The binder covers a surface of L-dopachrome isomerase from Opitutae that runs from the acidic end of a helix, over a loop with exposed backbone, to a largely hydrophobic patch where the target's N-terminus meets residues from its C-terminal stretch. Nothing here is measured: every structure and every effect on binding is a model's prediction.

Target sequence: MPLLNIKTNLSELSESDLMLIQDEGSQILSEEIGKSIDFVMVLCEAGRNIYFSANASEPAAFIEIKNVGALSSSLSSSITQKLSSLLERVLSIPPSRCYLEFQESERHLWGWNGKTFAS

Starting minibinder, 90 residues: NFPGLSPDQRRLMEAIEQVLREMTPRQVERQLENLQENGIDDFLNWAEMELMYKGKNVDEITDAMSPGEKEIFAQNAIALLQRVLREKRQ

Predicted structure:
């Protein structure tokens, strides 16, 4: 139920880079939120047009983190630091060109296995 | 032992214990922090979702708790979280 959604203007991601982002990104969310890694979903999209600070060519990313449950200030700060470091290390995207947005959701607004979490 | 819990609440706490014992120390630490900082309702929402993944629906038990029962449940949950965390760090 936690979602990690990454959009970047890099034209493509190598298979090995994508695997690292998926594996380590899901581990970061699972560990920080305290939920089973089996239910973390990671979306990663290359080739997006991103204009930021009057610049469309330098590497950039927009990251959405969605969770059913609380995303406290300390939690979102920790995830921001770890995901920014991950993208810098693996993709050479500077943290100064990464926006992250966090969204708390109610149980009835998320569905899985044919039902919402509100049962 | 979970003093002050009803039989249904004890079964819920035992199910929560099984989930916690499958978790890493970091994950347990985060749930202890969430309970202490964000309250019992957030913790119960987490427990309901984790157990739903395992095919268990506990909403009738959690929905039936009075505020006083939630206080007692929270005291037991904090103790459980602390105990499990200590055991995992040994």
């Amino acid at each position: 139920m936690p979602l990690l959604n990454i959009k970047t203007n890099l034209s493509e991601l190598s298979e090995s880079d994508l695997m690292l982002i998926q594996d380590e990104g899901s581990q970061i969310l699972s560990e920080e939120i305290g939920k089973s890694i089996d239910f973390v979903m990671v979306l990663c999209e290359a080739g997006r047009n991103i204009y930021f600070s009057a610049n469309a060519s330098e590497p950039a990313a927009f990251i959405e983190i969605k969770n059913v449950g609380a995303l406290s200030s300390s939690l979102s700060s920790s995830i921001t630091q770890k995901l920014s470091s991950l993208l810098e290390r693996v993709l050479s995207i500077p943290p100064s060109r990464c926006y992250l947005e966090f969204q708390e959701s109610e149980r009835h607004l998320w569905g899985w296995n044919g039902k919402t979490f509100a049962s | 032992n979970f003093p002050g819990l009803s039989p249904d609440q004890r079964r819920l706490m035992e199910a929560i214990e099984q989930v916690l014992r499958e978790m890493t120390p970091r994950q347990v630490e985060r749930q202890l922090e969430n309970l202490q900082e964000n309250g019992i309702d957030d913790f119960l929402n987490w427990a309901e979702m984790e157990l739903m993944y395992k095919g268990k629906n506990v909403d009738e038990i959690t929905d039936a708790m009075s505020p006083g029962e939630k206080e007692i449940f929270a005291q037991n949950a904090i103790a459980l979280l602390q105990r499990v965390l200590r055991e995992k760090r040994q």

The binder meets this surface mainly through its helices 2 and 3. Each variant is made from the reference, meaning the best design so far, and compared with it. The starting design is the first reference.

It would seem that N57S leaves predicted affinity for the target about where it was. Binder N57 sits in a loop and only grazes target S119, while serine makes no lasting contact. There is probably little to lose here, and the reference is unchanged.

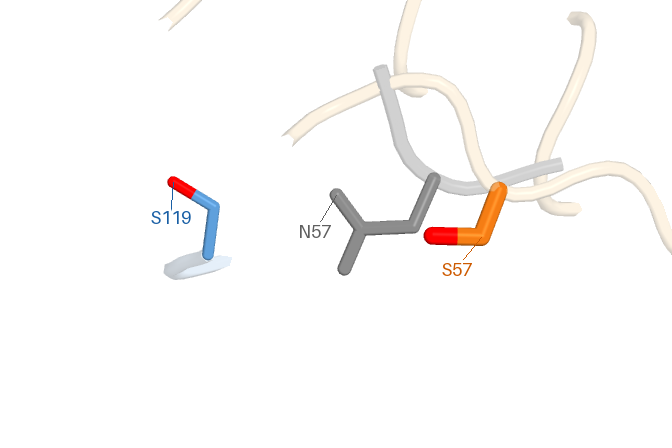
N57S near target S119, with the old side chain in gray, the new one in orange and the target in blue. These views use one predicted model apiece and draw its polar contacts as dashes; only those that persist from model to model count as bonds in the text.

It is Y53E that is being evaluated, and the result is a looser predicted binder than the reference. On helix 3, Y53 hydrogen-bonds to the backbone of target M1 and rests against target M1, F39, W112 and F117. The glutamate variant cannot be placed reliably, plausibly because a charge is a poor substitute for a ring in this hydrophobic patch. Y53 stays.

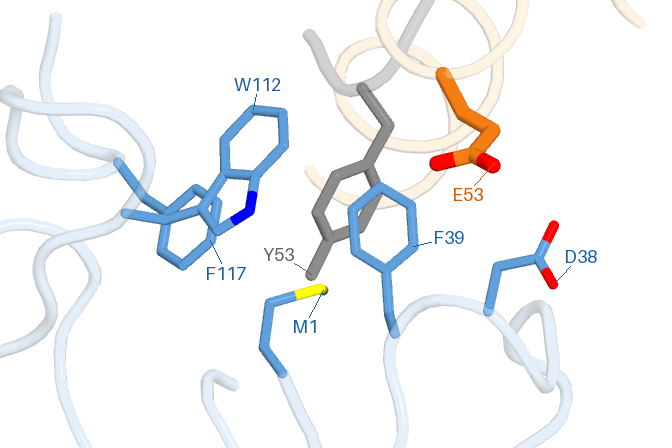
Y53E with target M1, D38, F39, W112 and F117.

Q31Y against the reference: predicted to be far worse. Binder Q31, on helix 2, hydrogen-bonds to the backbone of target I33 and G34. With tyrosine, the model finds no convincing arrangement of the complex. The bulky ring may be unable to reproduce the amide's close approach to the main chain, and the mutation is dropped.

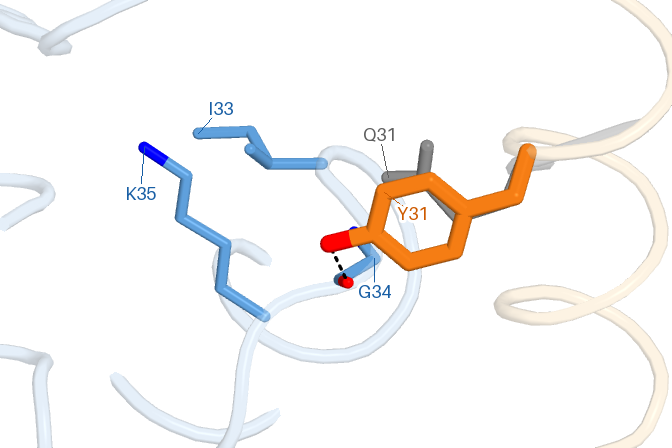
Q31Y with target I33, G34 and K35.

R26M would seem to leave modelled affinity about the same. On helix 2, R26 lies against target E31 and forms a salt bridge with target E32, but it also sits near the positive target K82. Methionine lies against both glutamates. Losing an attraction and a repulsion together may roughly cancel, and R26 is retained.

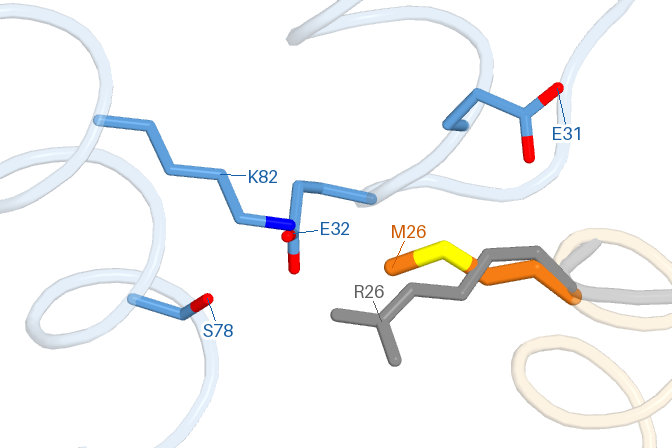
R26M with target E31, E32, S78 and K82.

Under evaluation is Q31T, which is expected to bind more loosely than the reference. No dependable placement emerges, so its contacts are unknown. Threonine is polar but probably too short to reach the backbone of target I33 and G34. Taken with the tyrosine result, this suggests that glutamine's length and amide suit the site. Q31 stays.

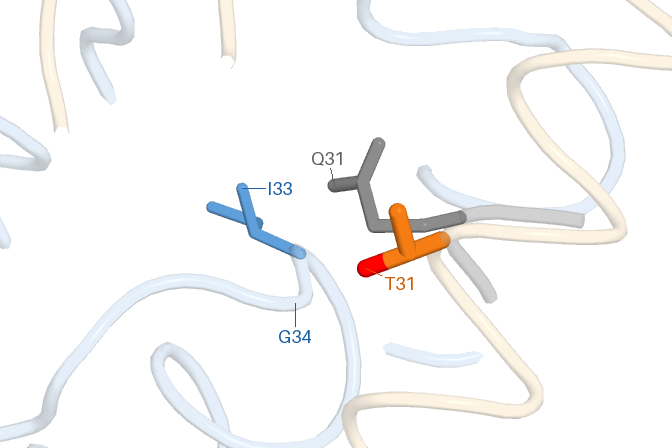
Q31T with target I33 and G34.

M49R against the reference: computed to be far worse. Binder M49, on helix 3, nestles among target M1, V68 and F117. The arginine variant's position on the target is uncertain. A likely cause is the cost of burying a charge among nonpolar side chains, and methionine is kept.

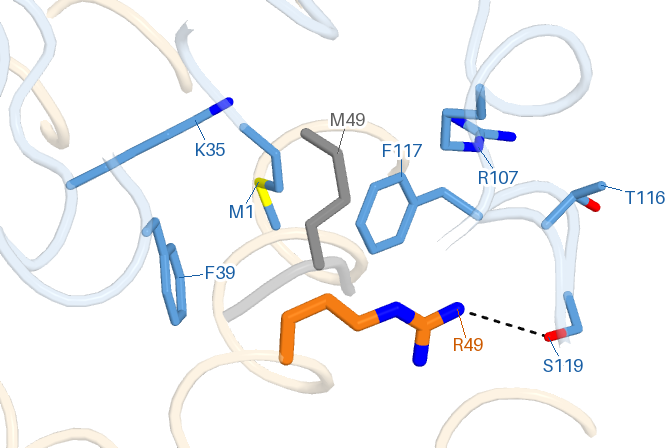
M49R with nearby target residues, including M1, K35, R107 and F117.

It would seem that M23F leaves predicted affinity higher. From the loop before helix 2, M23 only brushes target G34, whereas phenylalanine lies along target G34, K35 and S36. Binder E50 also gains a hydrogen bond to target S36. The broad, rigid ring probably covers this loop better than a flexible chain does. M23F enters the reference.

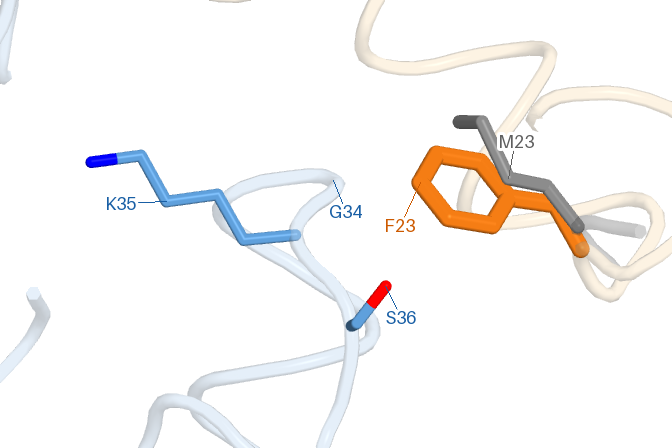
M23F with target G34, K35 and S36.

It is Y53F that is being evaluated, and it is predicted to bind about as tightly as the reference. Binder Y53 now rests on target D38, F39 and W112. Phenylalanine keeps the aromatic partners but not D38, and binder Q31 loses its bond to the target I33 backbone. Read beside Y53E, this suggests that the ring matters more than the hydroxyl. The reference keeps tyrosine.

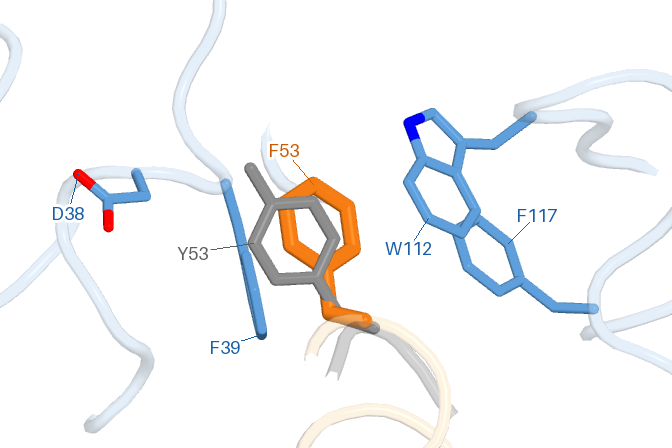
Y53F with target D38, F39, W112 and F117.

R26E against the reference: predicted to be worse. The salt bridge to target E32 disappears, the new glutamate hardly reaches target E31, and binder M49 loses contact with target R107. Since neutral methionine is tolerated here, the penalty more likely comes from placing an acid beside the target's acids than from losing the bridge. R26 stays.

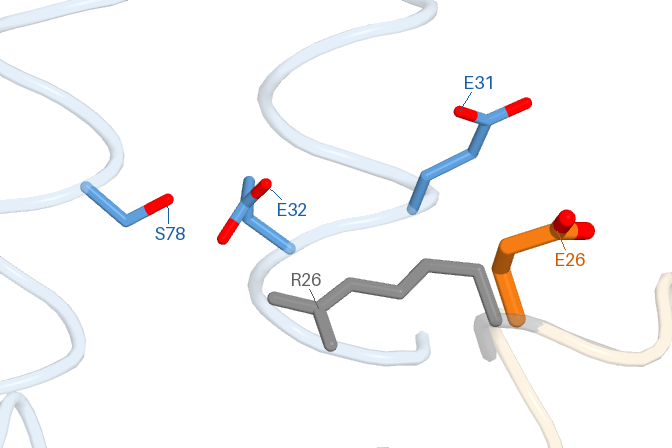
R26E with target E31, E32 and S78.

E50Q appears to leave computed affinity lower. On helix 3, E50 hydrogen-bonds to the backbone and side chain of target S36 and leans on target F39. Glutamine merely skims target M1, K35 and S36. The side chains are similar in size, so the carboxylate's strength as a hydrogen-bond acceptor is probably what counts. E50 is kept.

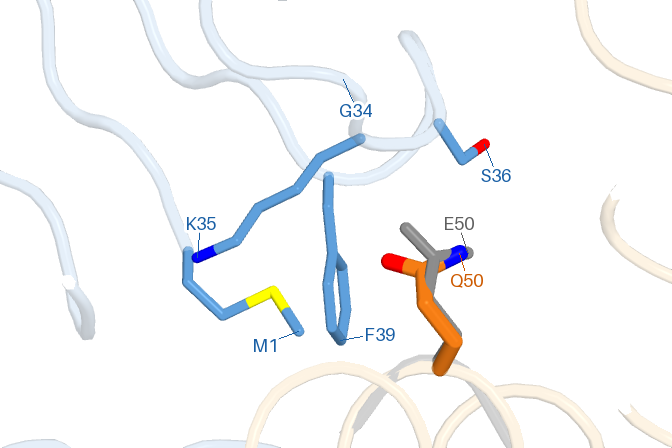
E50Q with target M1, G34, K35, S36 and F39.

The mutation evaluated is N38F, and it gives a tighter predicted binder than the reference. Binder N38, on helix 2, scarcely meets target A70, while phenylalanine settles against target A70 and S72. Binder R30 gains a hydrogen bond to target S74, and binder Q31 loses its bond to the target I33 backbone. Fuller coverage of the target loop plausibly outweighs that loss. N38F is carried forward.

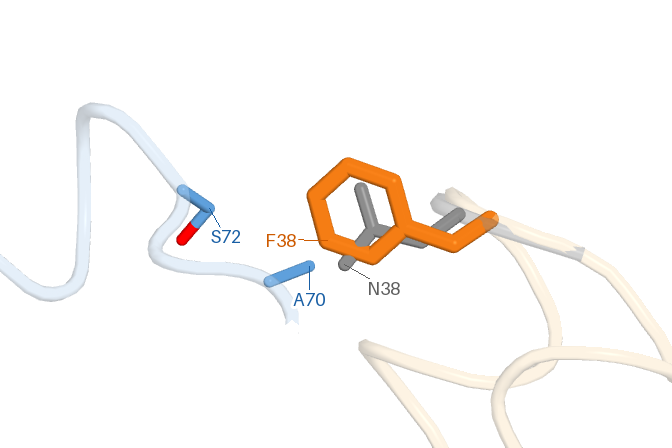
N38F with target A70 and S72.

E50Y against the reference: modelled as far worse. Tyrosine still touches target S36 and F39, but the hydrogen bonds to S36 are gone, and binder F23 comes away from target G34, K35 and S36. New packing of binder N45 on target R107 and binder W46 on target K35 does not compensate. The ring seems both to remove a polar anchor and to displace a neighbour, so E50 stays.

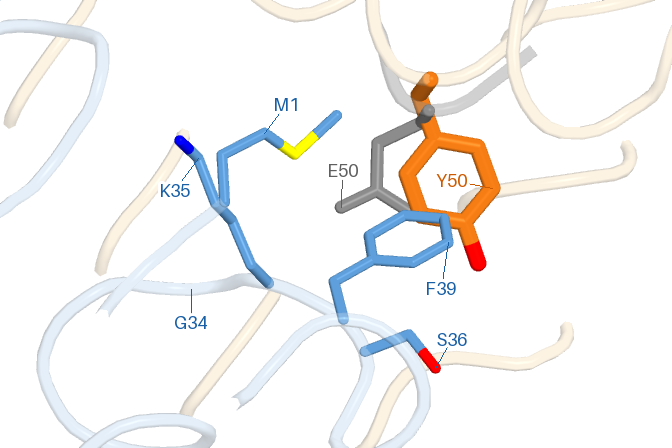
E50Y with target M1, G34, K35, S36 and F39.

It would seem that M52W leaves expected affinity roughly where it was. On helix 3, M52 touches target F117, and tryptophan spreads across target W112, K115, T116 and F117. The contacts do not explain why the wider footprint brings no gain. The reference keeps methionine.

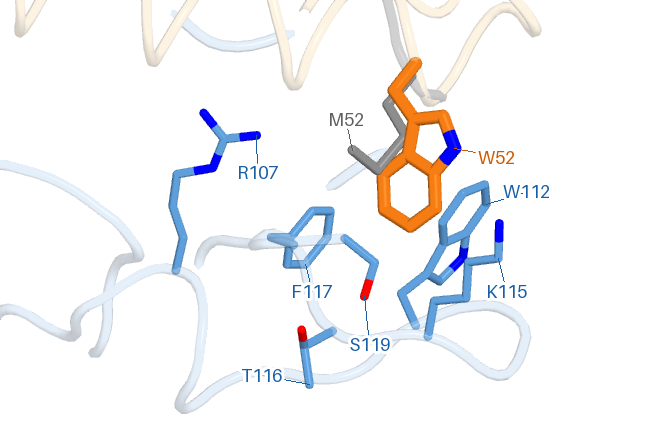
M52W with nearby target residues, including W112, K115, T116 and F117.

It is D42E that is being evaluated, and the variant is predicted to bind more tightly than the reference. On helix 3, D42 only just reaches target A70. Glutamate lies against that alanine and hydrogen-bonds to its backbone, while binder W46 gains contact with target K35. The charge is unchanged, so the extra methylene probably supplies the needed reach. D42E joins the reference.

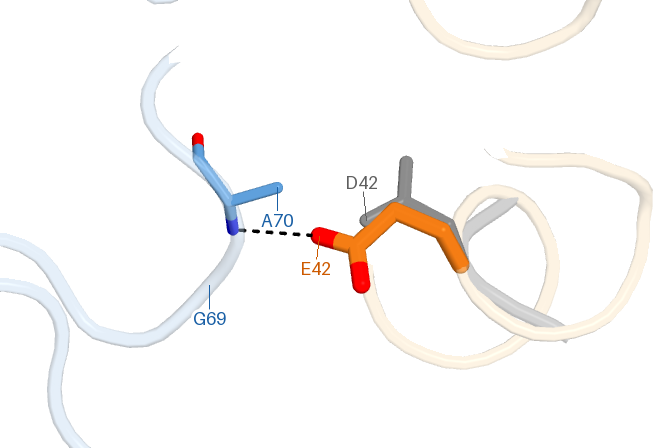
D42E with target G69 and A70.

E48A against the reference: predicted to be better. On helix 3, E48 lies against target R107 and forms a salt bridge with it, whereas alanine makes only glancing contact. Binder E42 gains contact with target G69, and binder Y53 draws away from target M1 and F117. These changes do not readily explain the gain, though alanine's preference for helices may contribute. E48A is carried forward.

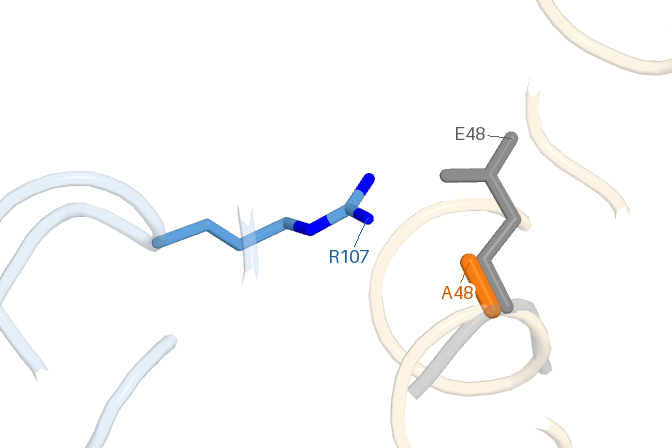
E48A with target R107.

R30M would seem to leave predicted affinity lower. From helix 2, R30 forms a salt bridge with target E32, hydrogen-bonds to its backbone and to target S74, and lies along target E32, I33, G34 and L75. Methionine keeps only the packing on E32, and binder R26 is again close to the like charge of target K82. Arginine's length and charged tip both appear useful, and it is retained.

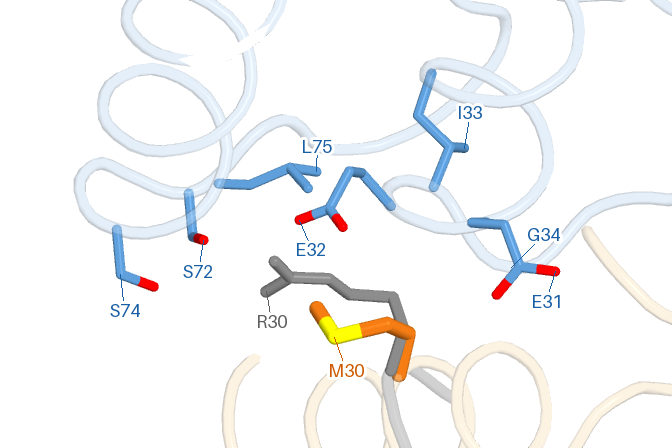
R30M with nearby target residues, including E32, I33, G34, S74 and L75.

Under evaluation is D59P, a looser binder than the reference by prediction. On helix 4, D59 forms a salt bridge with target R107, which proline hardly contacts. With binder E48 already replaced, this probably leaves the arginine without an acidic partner, and proline may also disturb the helix. D59 stays.

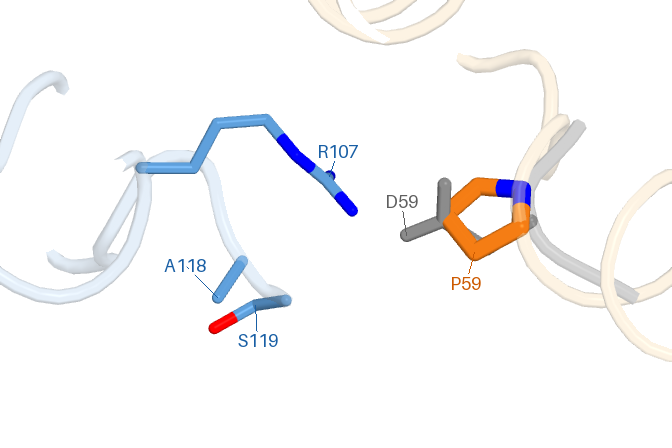
D59P with target R107, A118 and S119.

The best design overall is M23F+N38F+D42E+E48A. It is predicted to be far better than the start, and its interface is modelled with confidence.

Final sequence: NFPGLSPDQRRLMEAIEQVLREFTPRQVERQLENLQEFGIDEFLNWAAMELMYKGKNVDEITDAMSPGEKEIFAQNAIALLQRVLREKRQ

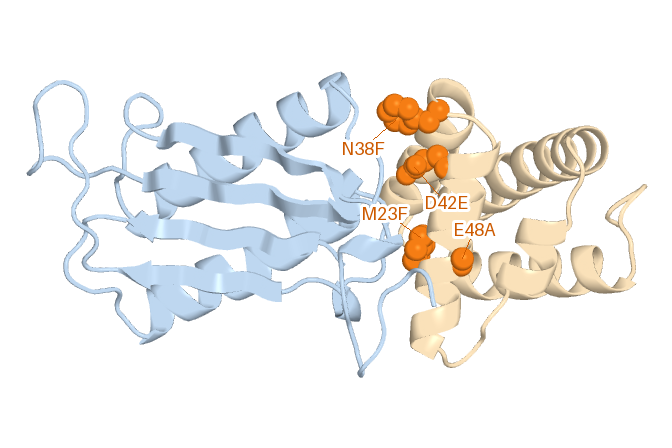
The final complex, with the target in pale blue, the binder in pale orange and side chains that differ from the start as orange spheres.

The predictions favor a binder that reaches the target's exposed backbone with polar side chains of suitable length: binder Q31 to target G34, binder E50 to target S36, and binder E42 to target A70. Binder Q27 and W46 also bond to target backbone, though neither is varied. Among the charge pairs, the predictions favor keeping binder R30 at target E32 and binder D59 at target R107, while binder position 48 does better with alanine than with its salt bridge.

For packing, they favor methionine at binder position 49 and an aromatic ring at 53 against the hydrophobic patch, with phenylalanines at 23 and 38 covering the target loops around G34 and A70. Extra bulk at binder position 52 brings no predicted benefit. On the binder, the changes to avoid are charges facing the hydrophobic patch at 49 or 53, an acid at 26, a short or bulky replacement at 31, loss of the carboxylate at 50, methionine at 30 and proline at 59.